# Notebook: a nanobody against an inorganic diphosphatase

The target is an inorganic diphosphatase from Acidobacteriota; the binder is a nanobody, numbered sequentially along its chain.

Target sequence: MEKKALADPSRIQPYDESGTLQVVIETPKGSRNKYAFDHARAVIVLKKVLPSGMVFPFDFGFVPSTLAEDGDPIDVLVLMDEPAFPSCVLEARIIGVIEGEDVLEGGGTQRNDRLVAVAMMSDAYEDVGSVADLPAQLLRSIEQFFSNYPKVLSGKAYNLLGTKGILEANTLIKSAQRLYSDRPSAH

Starting design: QVQLQESGGGLVQAGGSLRLSCAASGNISLVYFEGWYRQAPGKERELVAGIILGVFPIYADSVKGRFTISRDNAKNTVYLQMNSLKPEDTAVYYCAVLVLEIGEEPSWTDYWGQGTQVTVSS

The predicted pose of the binder on its target:
Amino acid sequence: MEKKALADPSRIQPYDESGTLQVVIETPKGSRNKYAFDHARAVIVLKKVLPSGMVFPFDFGFVPSTLAEDGDPIDVLVLMDEPAFPSCVLEARIIGVIEGEDVLEGGGTQRNDRLVAVAMMSDAYEDVGSVADLPAQLLRSIEQFFSNYPKVLSGKAYNLLGTKGILEANTLIKSAQRLYSDRPSAH
Amino acid sequence: QVQLQESGGGLVQAGGSLRLSCAASGNISLVYFEGWYRQAPGKERELVAGIILGVFPIYADSVKGRFTISRDNAKNTVYLQMNSLKPEDTAVYYCAVLVLEIGEEPSWTDYWGQGTQVTVSS
């Protein structure tokens, strides 16, 4: 039996026909609460609460129908002036990627890269074509958030490897689309 | 479906200038990025300059003020004017474009030139 759901990201492609990235927002800009989509139940859940004074610097979500090394869809930070709400689907354009890796228990590492994008429907960042166009202090604050964020939430370290442009971001998405397409299915 | 033809590399003394060209042909629908990357021996490939969505020129910090990217729409050609060249600019320079391709699902495909050597002697 197949049912349509309003918040079922399995029905959303990563790009629309115009080449615009589709993003499901999980945690809004300014939130101390980390919300995440529970794919099994198709709902948003409260995962963690950040310490007082620590908030998400911009809306954070995922690109549907993608799969990263950690088994989750690819994460994306979406720049706009007004926060969206959890489960909002919005259209964005990619401006770069924050590359990094989680330090695993036992000393290994696992890549955990995060896209950076601008919301298409917002004028706030309409003049930004690339992460290189962002004010340096803003980019540094985003990088510092993600460097500290995993330690605060789960005690694990995160090694920032750098922030790269659109072509590197596209390589990540294409790899994640391919991994999703190659996943085992319950047919 | 996109072909890139690079030209303009070579050997130049420090303080000199070179102009790189990249002509694109084939089935080109929408271009998200067009520009230049470079790779020195033992280093990762890095952005030099590009034009995003046909309107946003971007530059690596190391080349700002010395390099200028431009586009001739009639020739579908991107130029990189490199002035005040330094020995650290020595690298293979690659033209790159990111083009929307519509197939089973829409995606952005990168195309790369074969590279042209730029060597700046001291």

The structures and outcomes here are all computed; no change has been put to an experimental test.

## 1. Y32F

Tyr32, in CDR1, packs on the target's Arg93 and Ile166, and its side chain hydrogen-bonds to the backbone of target Ile94. Y32F removes only the hydroxyl. The change is predicted to destabilize the complex severely, and the model no longer settles on a placement for the nanobody. The likely reason is the lost hydroxyl, since phenylalanine cannot make that hydrogen bond.

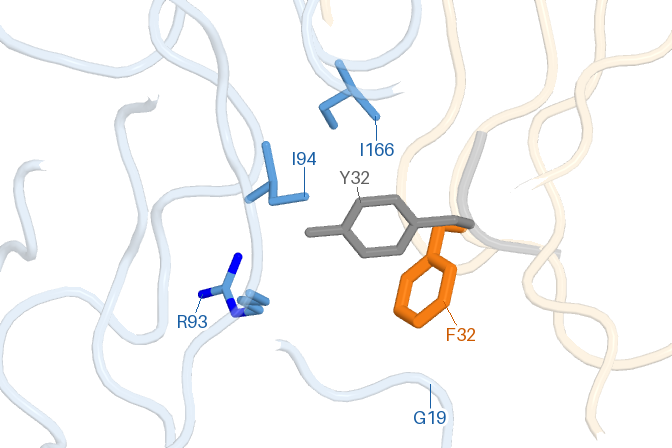
Y32F, with the old side chain gray, the new one orange and the target's Gly19, Arg93, Ile94 and Ile166 blue; the variant is laid onto the earlier design's pose. Dashes in these pictures mark polar contacts in a single prediction; some don't hold up in repeat predictions, and the text doesn't count them.

## 2. I52V, I58L

Both changes are in CDR2. Ile52 packs on target Gly129 and Ile166, and Ile58 on target Ser130. The pair is predicted to strengthen binding, and both changes are carried forward. Val52 keeps Gly129 but loses Ile166, Leu58 only grazes Ser130, and the binder's Pro106 gains packing on target Tyr15. These contacts don't clearly explain the gain, nor show which change earns it.

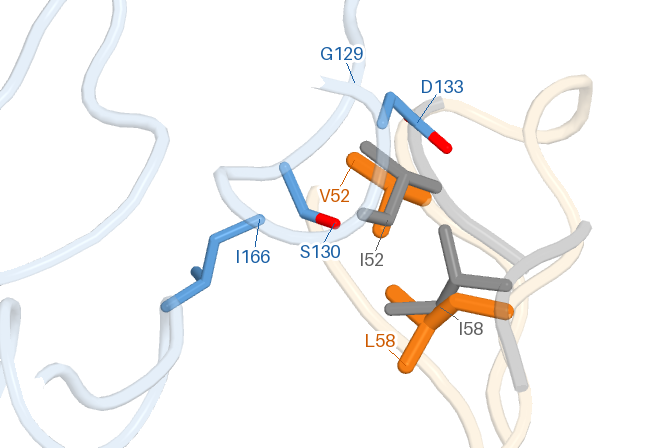
I52V and I58L, with the target's Gly129, Ser130, Asp133 and Ile166.

## 3. F56W

Phe56, in CDR2, packs on target Asp127, Val128 and Gly129. With F56W, predicted affinity stays about the same, so Phe56 remains. Trp56 reaches Arg93 and adds a side-chain hydrogen bond to the backbone of Asp127, but it gives up Val128, and the binder's Leu100 loses Ser18. Gains and losses may simply cancel.

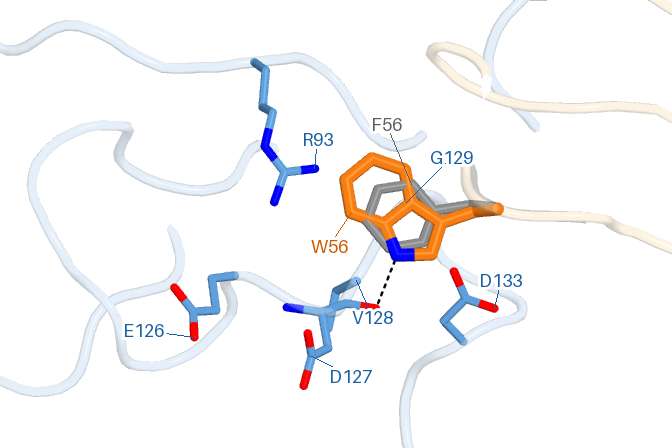
F56W, with the target's Arg93, Glu126, Asp127, Val128, Gly129 and Asp133.

## 4. L53F

Leu53, in CDR2, sits at the edge of the contact, just brushing target Arg93. L53F puts an aromatic ring there. The new design is less likely to bind, by the model, and the change is dropped. Phe53 does pack on Arg93, so the listed contacts do not explain the loss; a fuller contact is evidently not always a better one.

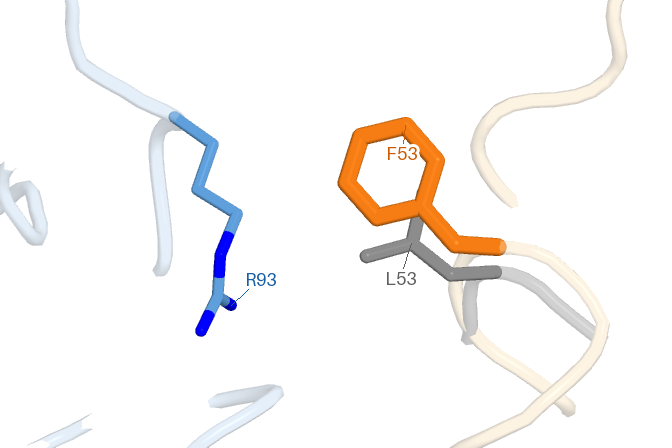
L53F, with the target's Arg93.

## 5. L58F, D110R

Leu58 only grazes target Ser130, while Asp110, in CDR3, has no steady contact with the target. L58F enlarges the first side chain; D110R turns a negative charge into a positive one. Together they are predicted to weaken binding greatly, and the best design so far stands. No dependable placement emerges, so there are no new contacts to interpret and no way to divide the blame.

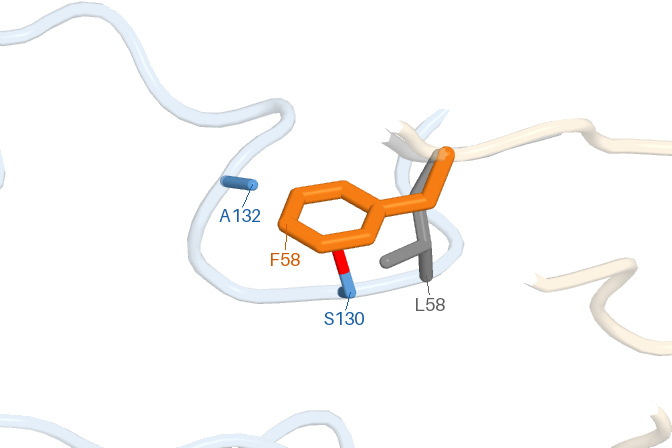
L58F, with the target's Ser130 and Ala132; the variant is laid onto the earlier design's pose.

## 6. L100V

Leu100, in CDR3, packs on target Ser18 and Gly19. L100V keeps the side chain greasy but shortens it. Predicted affinity falls steeply, the modelled complex loses its defined arrangement, and leucine stays. Valine may be too small to fill the space against this loop.

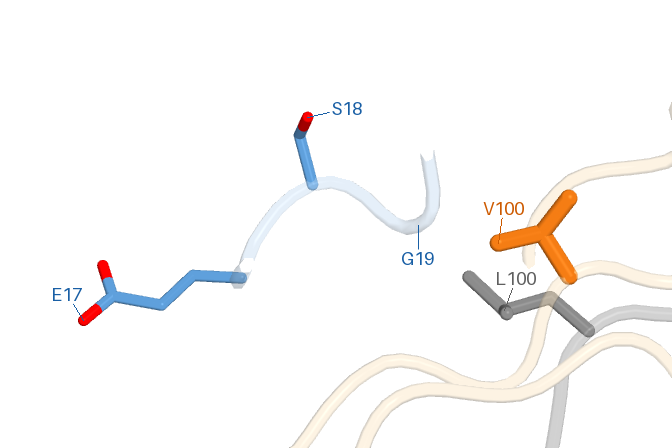
L100V, with the target's Glu17, Ser18 and Gly19.

## 7. L100Y

The same Leu100, still packed on Ser18 and Gly19, now becomes a larger, aromatic residue through L100Y. This design is predicted to bind more weakly than the best so far, and is set aside. Tyr100 keeps both contacts, adds packing on target Tyr15 and hydrogen-bonds through its side chain to the backbone of Asp16. Yet the binder's Pro106 loses Tyr15, Asp16 and Glu17, perhaps because the bulkier ring crowds it out.

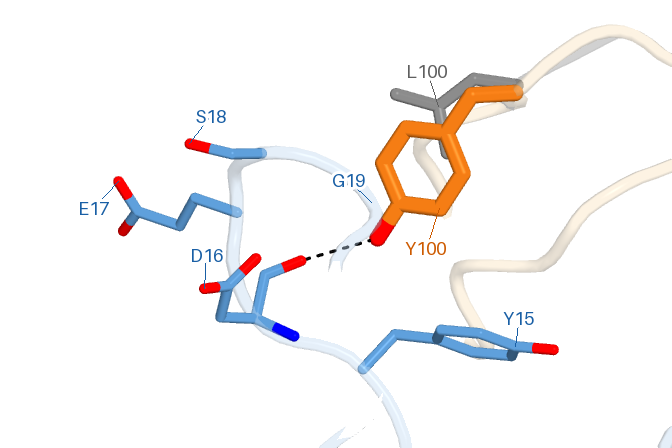
L100Y, with the target's Tyr15, Asp16, Glu17, Ser18 and Gly19.

## 8. P106N

Pro106, in CDR3, packs on target Tyr15, Asp16 and Glu17, but its side chain has no polar group to offer. P106N supplies an amide. The change is predicted to stabilize the complex and is carried forward. The side chain of Asn106 hydrogen-bonds to the backbone of Tyr15 and Asp16, its own backbone bonds to Gln177, and it still packs on Tyr15. The neighbouring Glu105 also packs on Gln177. Polar contact probably suits this exposed backbone better than proline's packing alone.

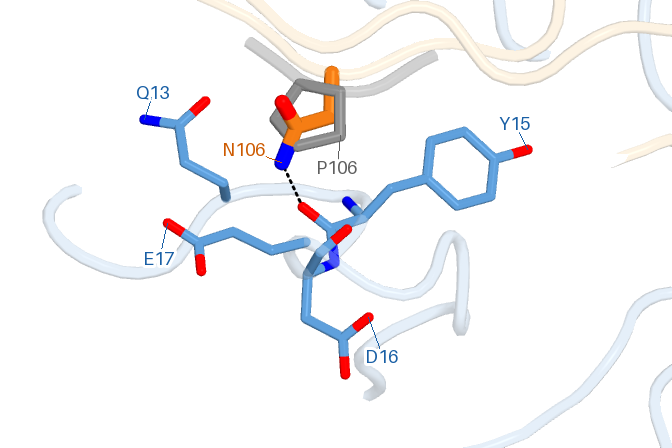
P106N, with the target's Gln13, Tyr15, Asp16 and Glu17.

## 9. Y32F, N106T

Y32F returns, now alongside N106T. Tyr32 hydrogen-bonds to the backbone of Ile94 and packs on Ile166; Asn106 holds the backbone of Tyr15 and Asp16. The pair is predicted to weaken binding, and neither change is kept. Phe32 packs on Ile94 and Ile166 without the hydrogen bond, while Thr106 keeps its packing on Tyr15 and its backbone bond to Gln177 but loses both side-chain hydrogen bonds. Those losses fit the result, though their shares cannot be separated.

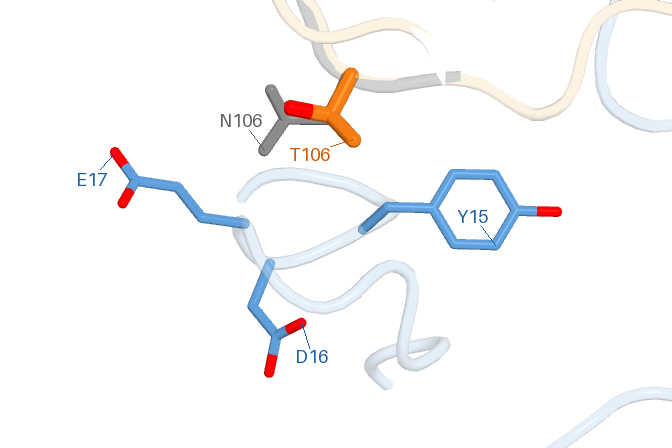
N106T, with the target's Tyr15, Asp16 and Glu17.

## 10. F56L

Phe56 again packs on target Asp127, Val128 and Gly129. F56L replaces its ring with a smaller, flexible side chain. Predicted affinity rises, and Leu56 is carried forward. It touches only Asp127, but its neighbours do more: Tyr32 and Leu53 now pack on Arg93, and Val52 on Ile166. A smaller residue here may let the surrounding loops settle closer.

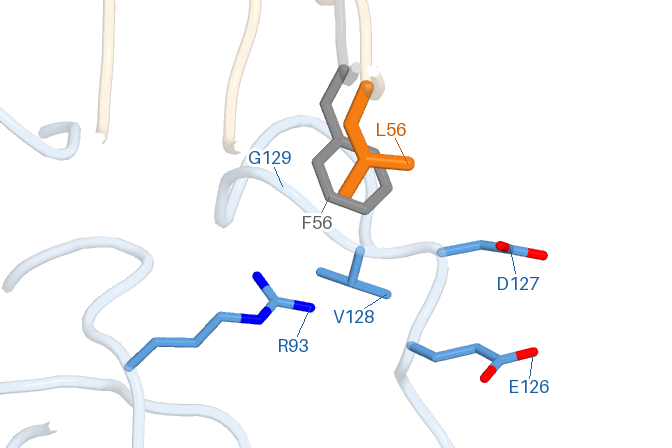
F56L, with the target's Arg93, Glu126, Asp127, Val128 and Gly129.

## 11. L56F, L58F

L56F restores the earlier ring at 56, where leucine packs on Asp127; L58F enlarges a residue that merely skims Gly129, Ser130 and Asp133. The double change is predicted to destabilize the complex by a wide margin, and both leucines stay. Phe56 packs on Asp127 and Gly129, and Phe58 on Ser130 and Ala132, but Leu53 loses Arg93. Two added rings may be too much bulk for this area, though the pair doesn't reveal which matters more.

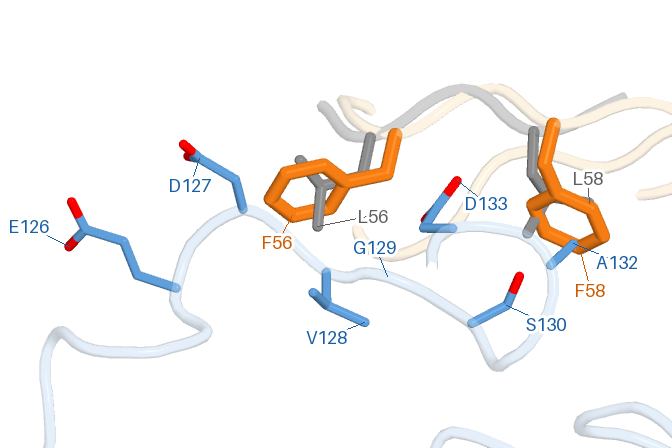
L56F and L58F, with the target's Glu126, Asp127, Val128, Gly129, Ser130, Ala132 and Asp133.

## 12. E104Q

Glu104, in CDR3, meets the target through its backbone, which hydrogen-bonds to Gln13. E104Q removes the side chain's charge. The model sees hardly any difference, and glutamate is retained. Gln104 barely meets Gln13, and Glu105 loses its hydrogen bond and packing with Gln177. These contacts at the edge seem to carry little of the predicted affinity.

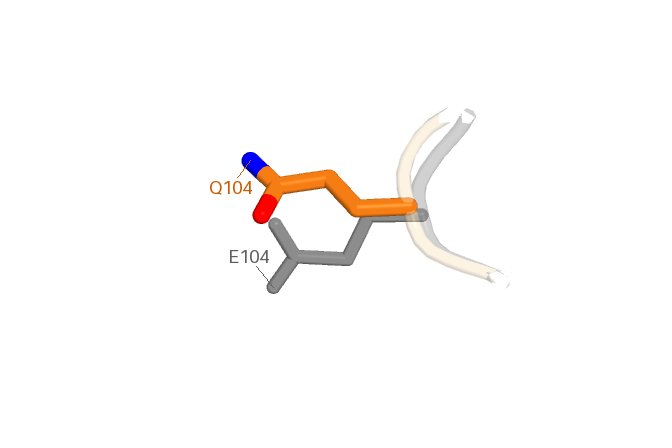
E104Q, with no target residue close enough to be drawn.

## 13. L98P

Leu98, in CDR3, packs on target Leu167 and Asn170. L98P swaps it for a rigid residue. Binding is predicted to weaken drastically, so leucine remains. Pro98 keeps only Leu167; Val52 loses Ile166, and Trp108 loses its backbone hydrogen bond to Asn170. Asn106 gains hydrogen bonds to Gln13, but they do not compensate. Proline's stiffness may disturb the loop.

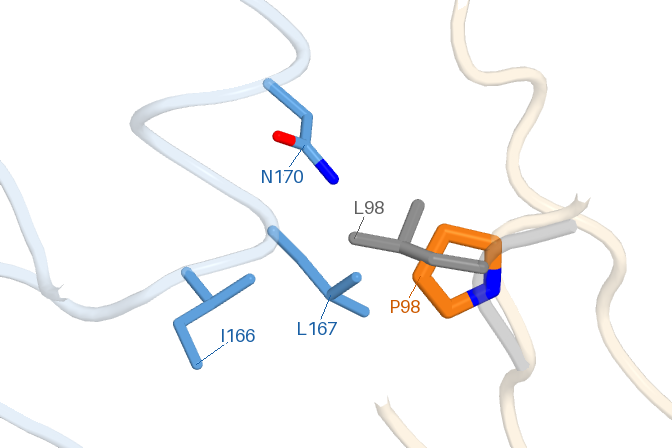
L98P, with the target's Ile166, Leu167 and Asn170.

## 14. L56I

Leu56 packs on Asp127. L56I keeps the size and greasiness but moves the branch point. Predicted affinity is essentially unchanged, and leucine stays. Ile56 packs on Asp127, Val128 and Gly129, while Val52 loses Ile166 and Glu105 loses Gln177. As with tryptophan here, local gains may be offset by losses elsewhere.

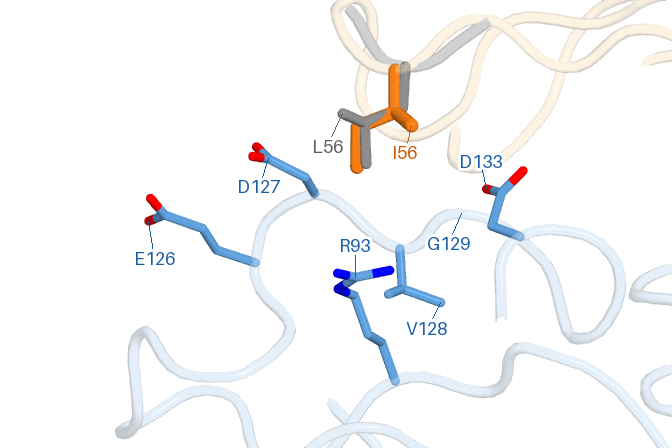
L56I, with the target's Arg93, Glu126, Asp127, Val128, Gly129 and Asp133.

## 15. L53I, D110M

Leu53 now packs on target Arg93, and Asp110 only brushes Asn170. L53I changes the first side chain's shape; D110M trades a charge for a greasy side chain. Together they make the design less likely to bind, by the model, and neither is kept. Ile53 has no steady contact. Met110 packs on Leu167, but Leu98 loses that same residue, perhaps through competition for one patch.

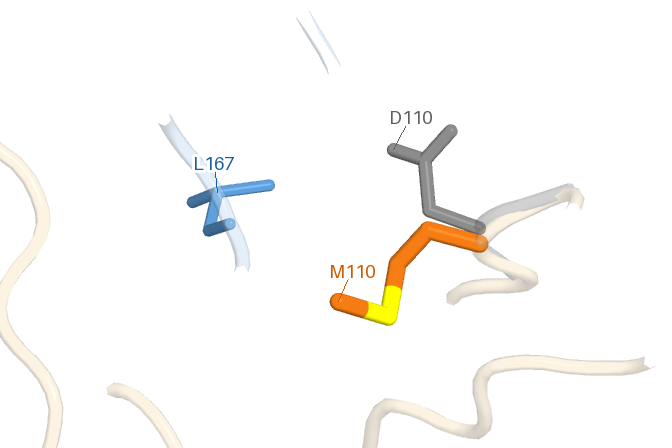
D110M, with the target's Leu167.

## 16. E105P

Glu105, in CDR3, hydrogen-bonds to target Gln177 and Ser181 and packs on Gln177. E105P removes its polar, charged group. The prediction barely moves, and the best design so far keeps glutamate. Pro105 still packs on Gln177, so the lost hydrogen bonds appear to add little.

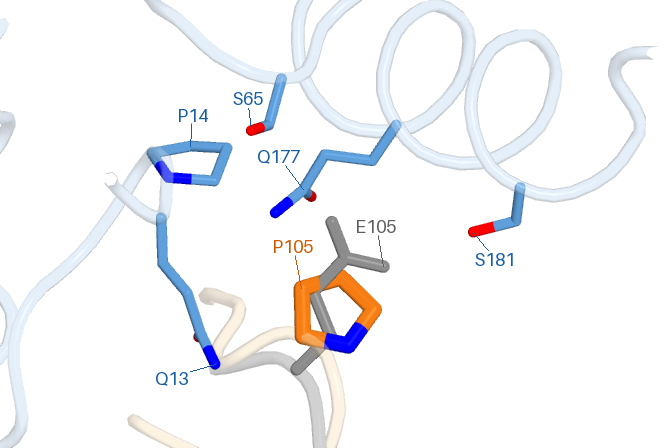
E105P, with the target's Gln13, Pro14, Ser65, Gln177 and Ser181.

## 17. L98Y

Leu98, packed on Leu167 and Asn170, is tested with a larger aromatic side chain, L98Y. The complex is predicted to be less stable, and leucine stays. Tyr98 packs on Ile166 and Leu167 but loses Asn170. Asp110 gains a salt bridge with target Lys174, while Val52 loses Ile166 and Glu105 loses Gln177. The larger ring may push neighbouring contacts aside.

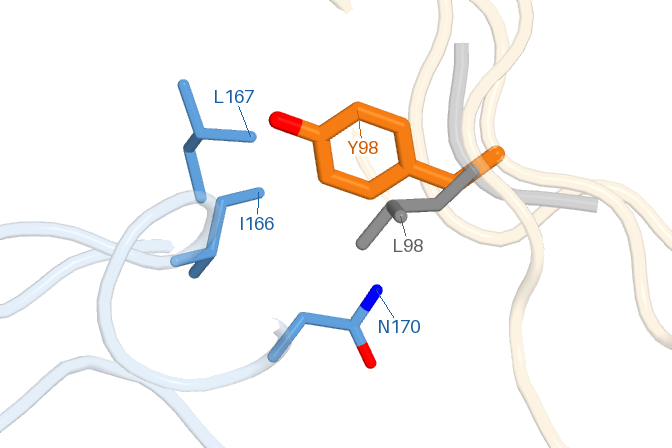
L98Y, with the target's Ile166, Leu167 and Asn170.

## 18. W108D

Trp108, in CDR3, packs on target Tyr15 and Gly19, its side chain hydrogen-bonds to the backbone of Gly19, and its backbone bonds to Asn170. W108D puts a small, charged residue there. Predicted affinity collapses, with no settled arrangement of the complex, and tryptophan stays. Aspartate cannot replace the broad aromatic packing, which is the likeliest reason.

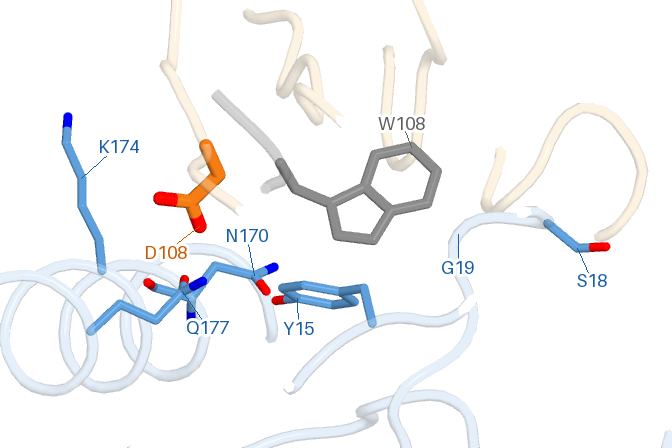
W108D, with the target's Tyr15, Ser18, Gly19, Asn170, Lys174 and Gln177.

## The best design overall

The best design is the one reached with F56L, which also carries I52V, I58L and P106N. It is predicted to bind far more strongly than the starting design.

Final design: QVQLQESGGGLVQAGGSLRLSCAASGNISLVYFEGWYRQAPGKERELVAGIVLGVLPLYADSVKGRFTISRDNAKNTVYLQMNSLKPEDTAVYYCAVLVLEIGEENSWTDYWGQGTQVTVSS

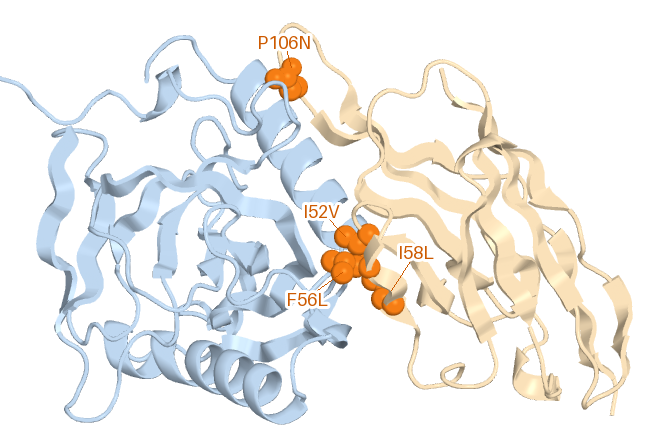
The whole final complex, with the target pale blue, the binder pale orange and the side chains that differ from the start shown as orange spheres.

## What this target wants from a binder

The predictions favor a greasy and aromatic core with well-placed polar groups. Trp108 should stay aromatic against Tyr15 and Gly19. Leu98 and Leu100 look closely fitted: proline or tyrosine at 98, and valine or tyrosine at 100, all fare worse. Tyr32 should keep its hydroxyl for the backbone of Ile94.

At 106, asparagine is favored over proline, as its side chain reaches the backbone of Tyr15 and Asp16; threonine is doubtful, having been tried only alongside Y32F.

In CDR2, leucine at 56 is preferred to phenylalanine, and isoleucine does about as well. Leucine is also the safer choice at 53, where phenylalanine does worse and isoleucine was tried only with D110M. Phenylalanine at 58 appears only in pairs that fail badly, so it is suspect rather than condemned. Valine at 52 and leucine at 58 came in together, and their separate worth is unknown.

Positions 104 and 105 tolerate the changes tried. At 110, arginine and methionine both appear in weaker pairs, so keeping aspartate is the cautious choice. Above all, the predictions warn against judging a change by its own new contacts: several side chains gain contacts while the design as a whole gets no better.